Biochemist: The target is a radical SAM protein from a candidate division WOR-3 bacterium, with this sequence: MENNGINIIIPLGEKIDLRFRIKPEPYTFEKAERLVAQLVNDIKSCARRYREVTFTTIFFGGCGPSLLTLDQLYRILQALYDSLTITPLEQTMLILPRTVHPDKAKILRESGFDQLTIRINSSSIPKEDFMILRDAGFNSVGFEYQSDPNEQPSENLLHQLLSLSPDHIYILPPHPATRSKLTHQGFHEFLPGHFCLPGKENRHLQNLYTQHKLVLSFGTDKTQNPEPWSLLSNNS

The starting minibinder is: SYLDQADELKKNNASDEEVLKFADEAADAIRATKGKGSEESFRILLAAFAALKDLGRVDEKYYDILRKALKEN

Predicted starting complex, target first:
């Protein structure tokens, strides 16, 4: 079975996306509708080119993919599944706090999502969001913290994250003290700054940074996969 | 739900024939919708794919049955 991936990059949100270096645009329903229409058209237009390719991972990333309504999400998913051959071994979404209530979580689960990462941008841990996702039964629920390159995450932040027993914790960029603490807690680092419990690795992200399978991106003009070192700080 | 059926099939260590029956039944449900880009038929496809993944049965033959049913709409 081939191991090819799809990125759906959503440039709407409040914070820059470090993986694709996407500058955010503030969300409005009208902007999201135009984006979805453009994504659907772009996906359909590539169908013939990739008709011989099987894709096994889908990654909804960028600035704020969880800002999409369920209708908007389904239109993108339907365009993907209608236009490309997909055997979905892994389906990931980055989650902004306060964008997924229990009913939406249930629908995401039923739509094949199994890797959910809550993006945190402050020392305030989104505990309720984590519990909503945990209760819905996803295979892997974790956090992504975009740290200051010159300042490691606080000990209190790491303690609070660990107290929730997440399946993965991404600290971007990584710091030596954080790496040591997470390793002692049973996490392993499968990519720079990407820590998970054994068996909870994100297949899509591994492929994106290891340069050996096709990763097709929609929602960005950038066609090159990011280099592993682009996630690193100068923290040695 | 299809996820509940997958849990039961996994608990019972379902045979290839039993998983094929599950896929055929989901395909029949897709065909029974009134298609025209129907959201319901697509939601059934996604739920059935999610169930096959949870069951650990990722053989292309199961997915092909479901994809064919959707294209018929």

Structural biologist: The structures and binding effects are all computed, not measured, and may be mistaken.

Biochemist: The first trial is Phe49Met/Lys53Trp, in the binder's third helix. Phe49 rests on target Tyr81 and Pro88. Lys53 lies against target Leu89, hydrogen-bonds to the Gly112 backbone and forms a salt bridge with Asp114. What happens?

Structural biologist: The pair is expected to reduce affinity sharply, and no reliable binding arrangement emerges. Tryptophan cannot replace lysine's charge, a plausible cause, but either substitution could be responsible.

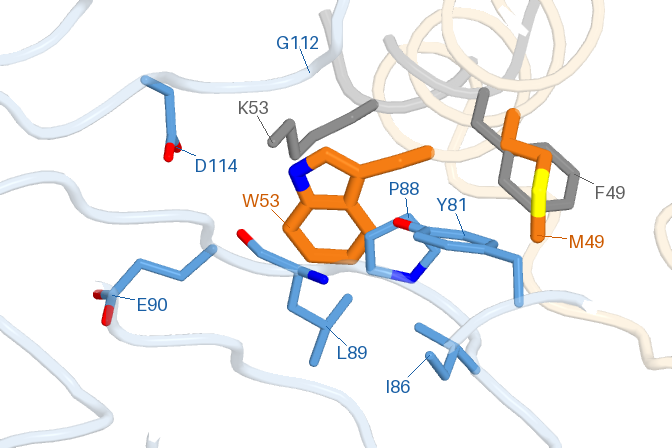
Phe49Met/Lys53Trp near target Tyr81, Pro88, Gly112 and Asp114, with old side chains gray, new ones orange and target residues blue. Dashes in these pictures mark polar contacts in a single prediction; only those that persist from model to model count as bonds in the text.

Biochemist: What about Ala50Tyr? That helix 3 alanine just grazes target Arg109, Glu110 and Gly112.

Structural biologist: It scores far below the running best, still the starting design. Tyrosine packs against target Arg109 and Gly112, and binder Arg67 gains contacts, but binder Leu3 loses target Arg109 and Glu110, and binder Ala47 loses its backbone hydrogen bond to Glu110. The ring probably props apart surfaces that alanine lets meet.

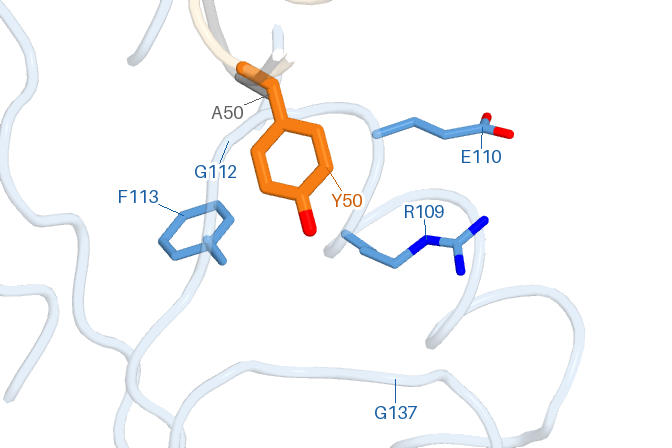
Ala50Tyr beside target Arg109, Glu110 and Gly112.

Biochemist: Next is Phe42Leu/Lys53Leu. Phe42, also in helix 3, covers target Tyr74, Leu77, Gln78 and Tyr81, while Lys53 pairs with target Asp114.

Structural biologist: A large reduction in affinity is expected, and the binder's placement is again uncertain. Both trials that remove Lys53 end this way, which casts suspicion on the lost charge, though neither changes it alone.

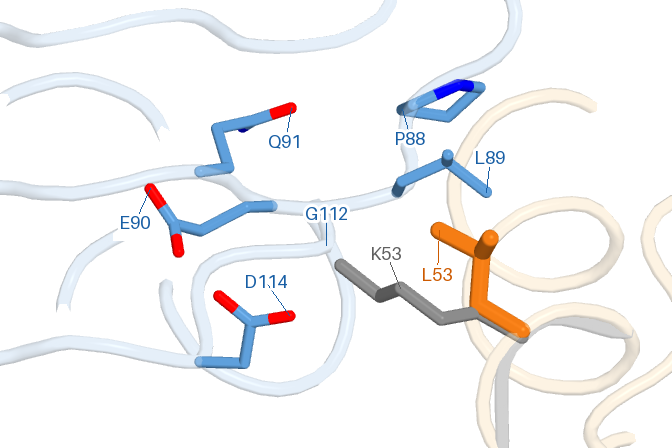
Lys53Leu near target Leu89, Gly112 and Asp114, with the variant overlaid on the earlier design's pose.

Biochemist: And Leu45Ile/Tyr63Asn? Leu45 in helix 3 brushes target Tyr81, and Tyr63 in helix 4 lies on target Thr87 and Pro88.

Structural biologist: This scores well below the running best. Ile45 has no consistent contact, and Asn63 only skims target Thr87. Aromatic rings pack well against proline, so losing this one may be costly, although isoleucine, less comfortable in a helix, could contribute.

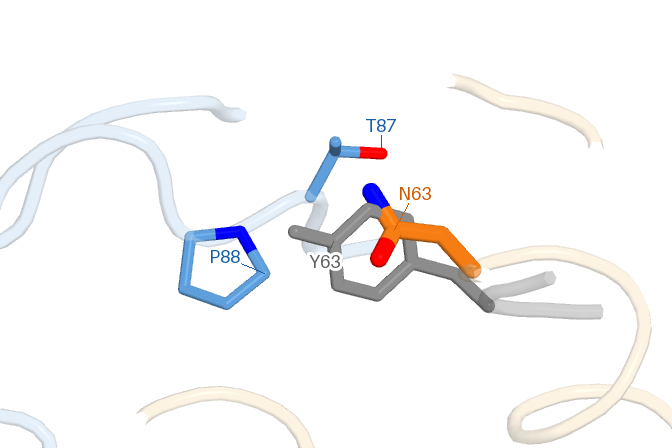
Tyr63Asn beside target Thr87 and Pro88.

Biochemist: Binder Glu39, in helix 3, sits near the similarly negative target Asp71. What does Glu39Leu do?

Structural biologist: Predicted affinity is essentially unchanged. Leucine removes the like-charge pairing and packs on target Tyr74, but apparently neither matters much.

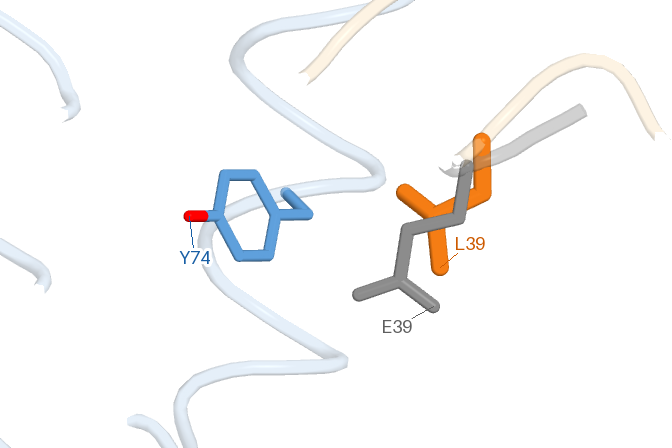
Glu39Leu beside target Tyr74.

Biochemist: Then Gly37Ala/Phe42Met. Gly37 is in a binder loop with no lasting target contact, and Phe42 spans the target helix from Tyr74 to Tyr81.

Structural biologist: It scores level with the running best. Ala37 stays clear of the target, and Met42 keeps only target Gln78 and Tyr81. Binder Leu46 picks up target Leu77, and binder Arg67 adds target Thr85 and Thr87. This patch seems to accept a flexible hydrophobic chain in place of a ring.

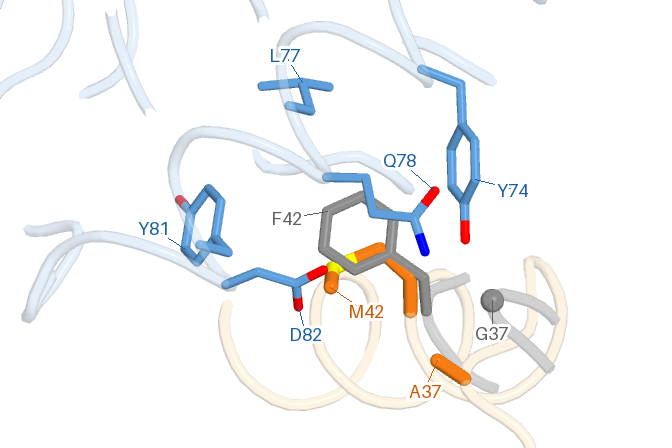
Gly37Ala/Phe42Met, with target Tyr74, Leu77, Gln78 and Tyr81.

Biochemist: How does Arg43Lys/Phe49Ile fare? In helix 3, Arg43 leans on target Tyr74, and Phe49 on target Tyr81 and Pro88.

Structural biologist: It is expected to reduce affinity. Both new side chains keep those partners, and binder Ala50 gains target Glu110, while binder Glu60 loses its hydrogen bond to target Thr87. These contacts don't clearly explain the drop or single out either substitution.

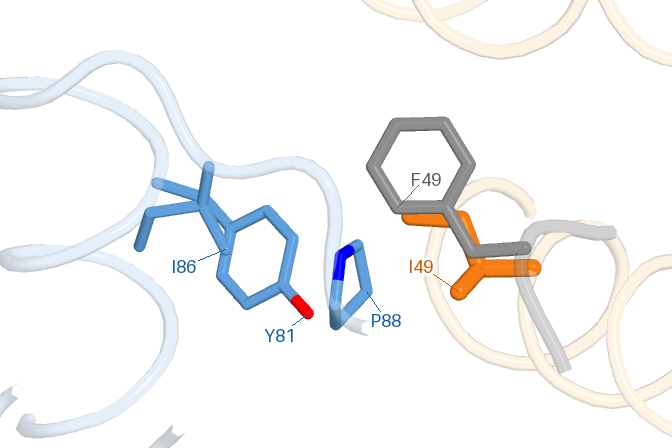
Phe49Ile near target Tyr81, Ile86 and Pro88.

Biochemist: That bond from Glu60 to target Thr87 comes from helix 4. What follows from Glu60Pro?

Structural biologist: No real change in affinity is expected. Proline gives up the bond and touches target Met1, so the bond looks dispensable, or the new packing offsets it.

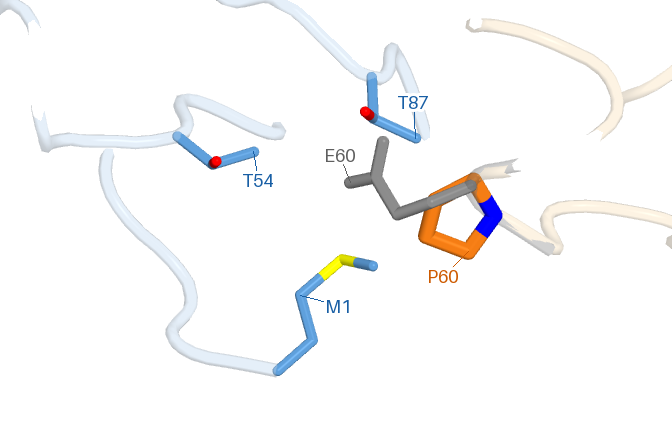
Glu60Pro with target Met1, Thr54 and Thr87.

Biochemist: Glu39Ser/Glu60Leu replaces both the acid near target Asp71 and the one bonded to target Thr87. Where does it land?

Structural biologist: About even with the running best. Ser39 grazes target Gln78, and Leu60 packs against target Met1 and Thr87. Both positions appear tolerant, and nothing has yet displaced the starting design.

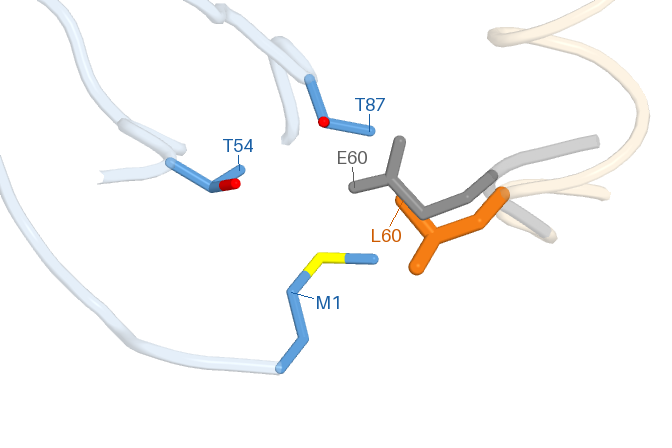
Glu60Leu with target Met1, Thr54 and Thr87.

Biochemist: Now Tyr63Phe, which takes the hydroxyl off the ring lying on target Thr87 and Pro88.

Structural biologist: It is expected to enhance affinity and becomes the running best. Phenylalanine keeps both partners, so the contacts don't account for the gain. Perhaps the ring does the work here, and the hydroxyl is a burden when partly buried.

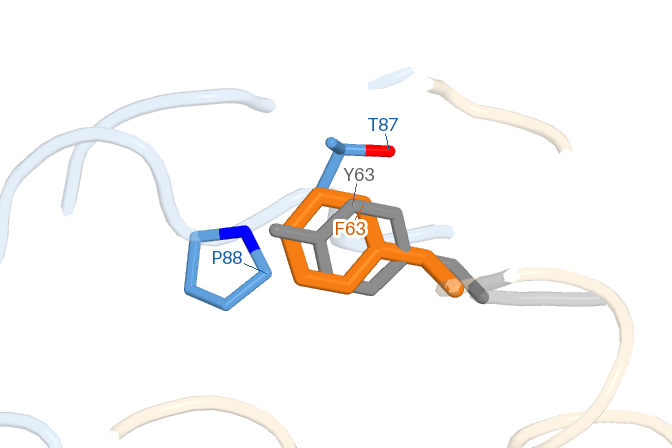
Tyr63Phe against target Thr87 and Pro88.

Biochemist: With Phe63 carried forward, what about Leu45Trp, where the leucine makes only glancing contact with target Tyr81?

Structural biologist: That scores far below the running best. Tryptophan does pack on target Tyr81, but binder Lys53 and Phe63 both lose their packing on target Pro88. Its bulk probably shifts the binder away from that loop.

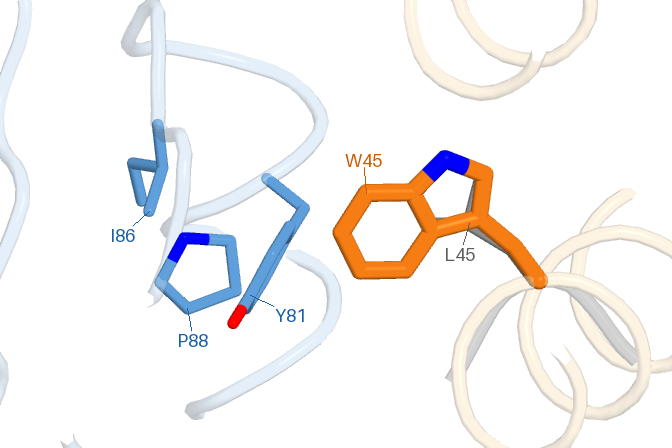
Leu45Trp near target Tyr81, Ile86 and Pro88.

Biochemist: Leu70, in helix 4, scarcely reaches target Asp82. Does Leu70Ile matter?

Structural biologist: Affinity is expected to stay about the same. Isoleucine makes no stable contact, while binder Glu60 picks up target Met1. Position 70 is probably too peripheral for so mild a swap to register.

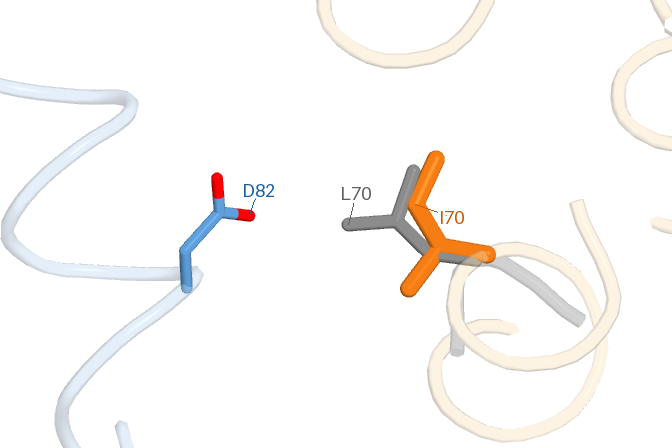
Leu70Ile near target Asp82.

Biochemist: And Asp7Glu, in helix 1, where the aspartate has no regular partner on the target?

Structural biologist: It scores on a par with the running best. Glutamate keeps the charge and likewise stays off the target. Binder Glu39 is no longer close to target Asp71, again without evident benefit.

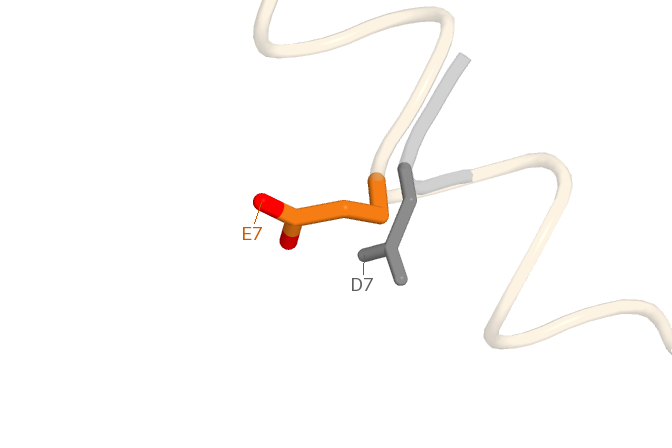
Asp7Glu, with no target residue near enough to draw.

Biochemist: Next comes Phe49Asn/Phe63Tyr, which restores the original tyrosine. Phe49 contacts target Tyr81 and Pro88, and Phe63 contacts target Thr87 and Pro88.

Structural biologist: The pair is expected to enhance affinity, and it takes over as the running best. Asn49 touches only target Pro88, Tyr63 adds target Leu89, and binder Arg67 gains target Thr85. This design differs from the start only by Phe49Asn, so that substitution earns the gain over the start. A smaller, polar residue may let helix 4 settle onto the target loop. Asn49 with Phe63 remains untested.

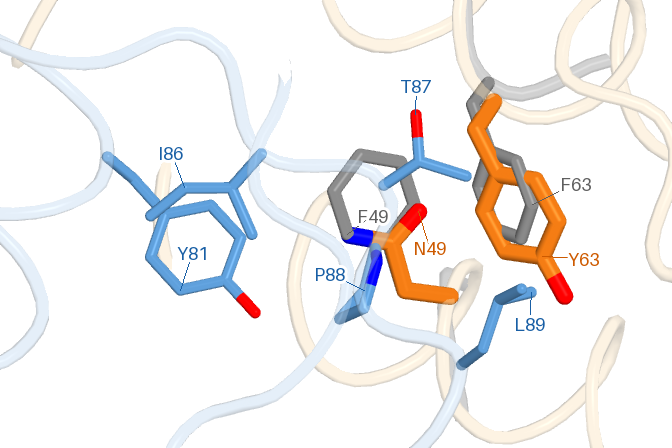
Phe49Asn/Phe63Tyr with target Tyr81, Thr87, Pro88 and Leu89.

Biochemist: What of Phe42Leu/Glu60Met on that background? Phe42 now lies on target Leu77, Gln78 and Tyr81, and Glu60 on target Met1.

Structural biologist: It scores alongside the running best, which stays in place. Leu42 keeps those partners and adds target Tyr74. Met60 only brushes target Thr54 and Thr87, and binder Arg67 loses its hydrogen bonds to target Ile86 and Thr87. Leucine seems acceptable at 42, which points further to Lys53Leu in the earlier collapse, though the backgrounds differ.

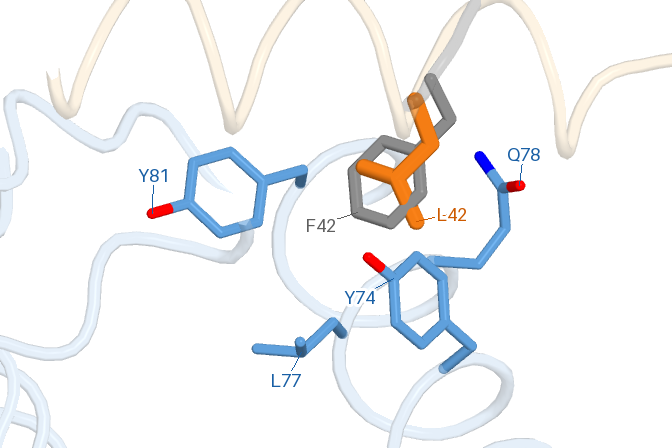
Phe42Leu against target Tyr74, Leu77, Gln78 and Tyr81.

Biochemist: Which design is best overall?

Structural biologist: The one with Phe49Asn as its only net substitution. It scores far above the start, with a confidently predicted interface, and its sequence is: SYLDQADELKKNNASDEEVLKFADEAADAIRATKGKGSEESFRILLAANAALKDLGRVDEKYYDILRKALKEN

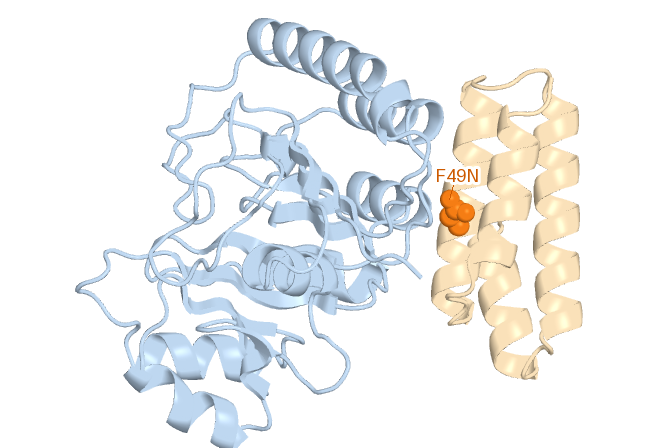
The whole final complex, target pale blue and binder pale orange, with the changed side chain, Asn49, as orange spheres.

Biochemist: So what does this target want from a binder?

Structural biologist: The predictions favor hydrophobic side chains at binder positions 42 and 46, covering the target helix from Tyr74 to Tyr81. Phenylalanine, methionine and leucine all appear workable at 42. Against the target loop at Thr87 and Pro88, they favor an aromatic ring at 63 and, at 49, asparagine over the larger hydrophobic residues tried.

They also support keeping binder Lys53 opposite target Asp114, though the evidence comes from paired substitutions. Binder Asp54 forms a salt bridge with target Arg109, and binder Leu3, Ala47, Val58 and Arg67 add packing or hydrogen bonds, but none of these is varied.

Binder positions 7, 37, 39, 60 and 70 seem indifferent to the substitutions tried. What the predictions argue against is bulk at 45 and 50, where a large ring gains local contacts while established ones nearby come apart.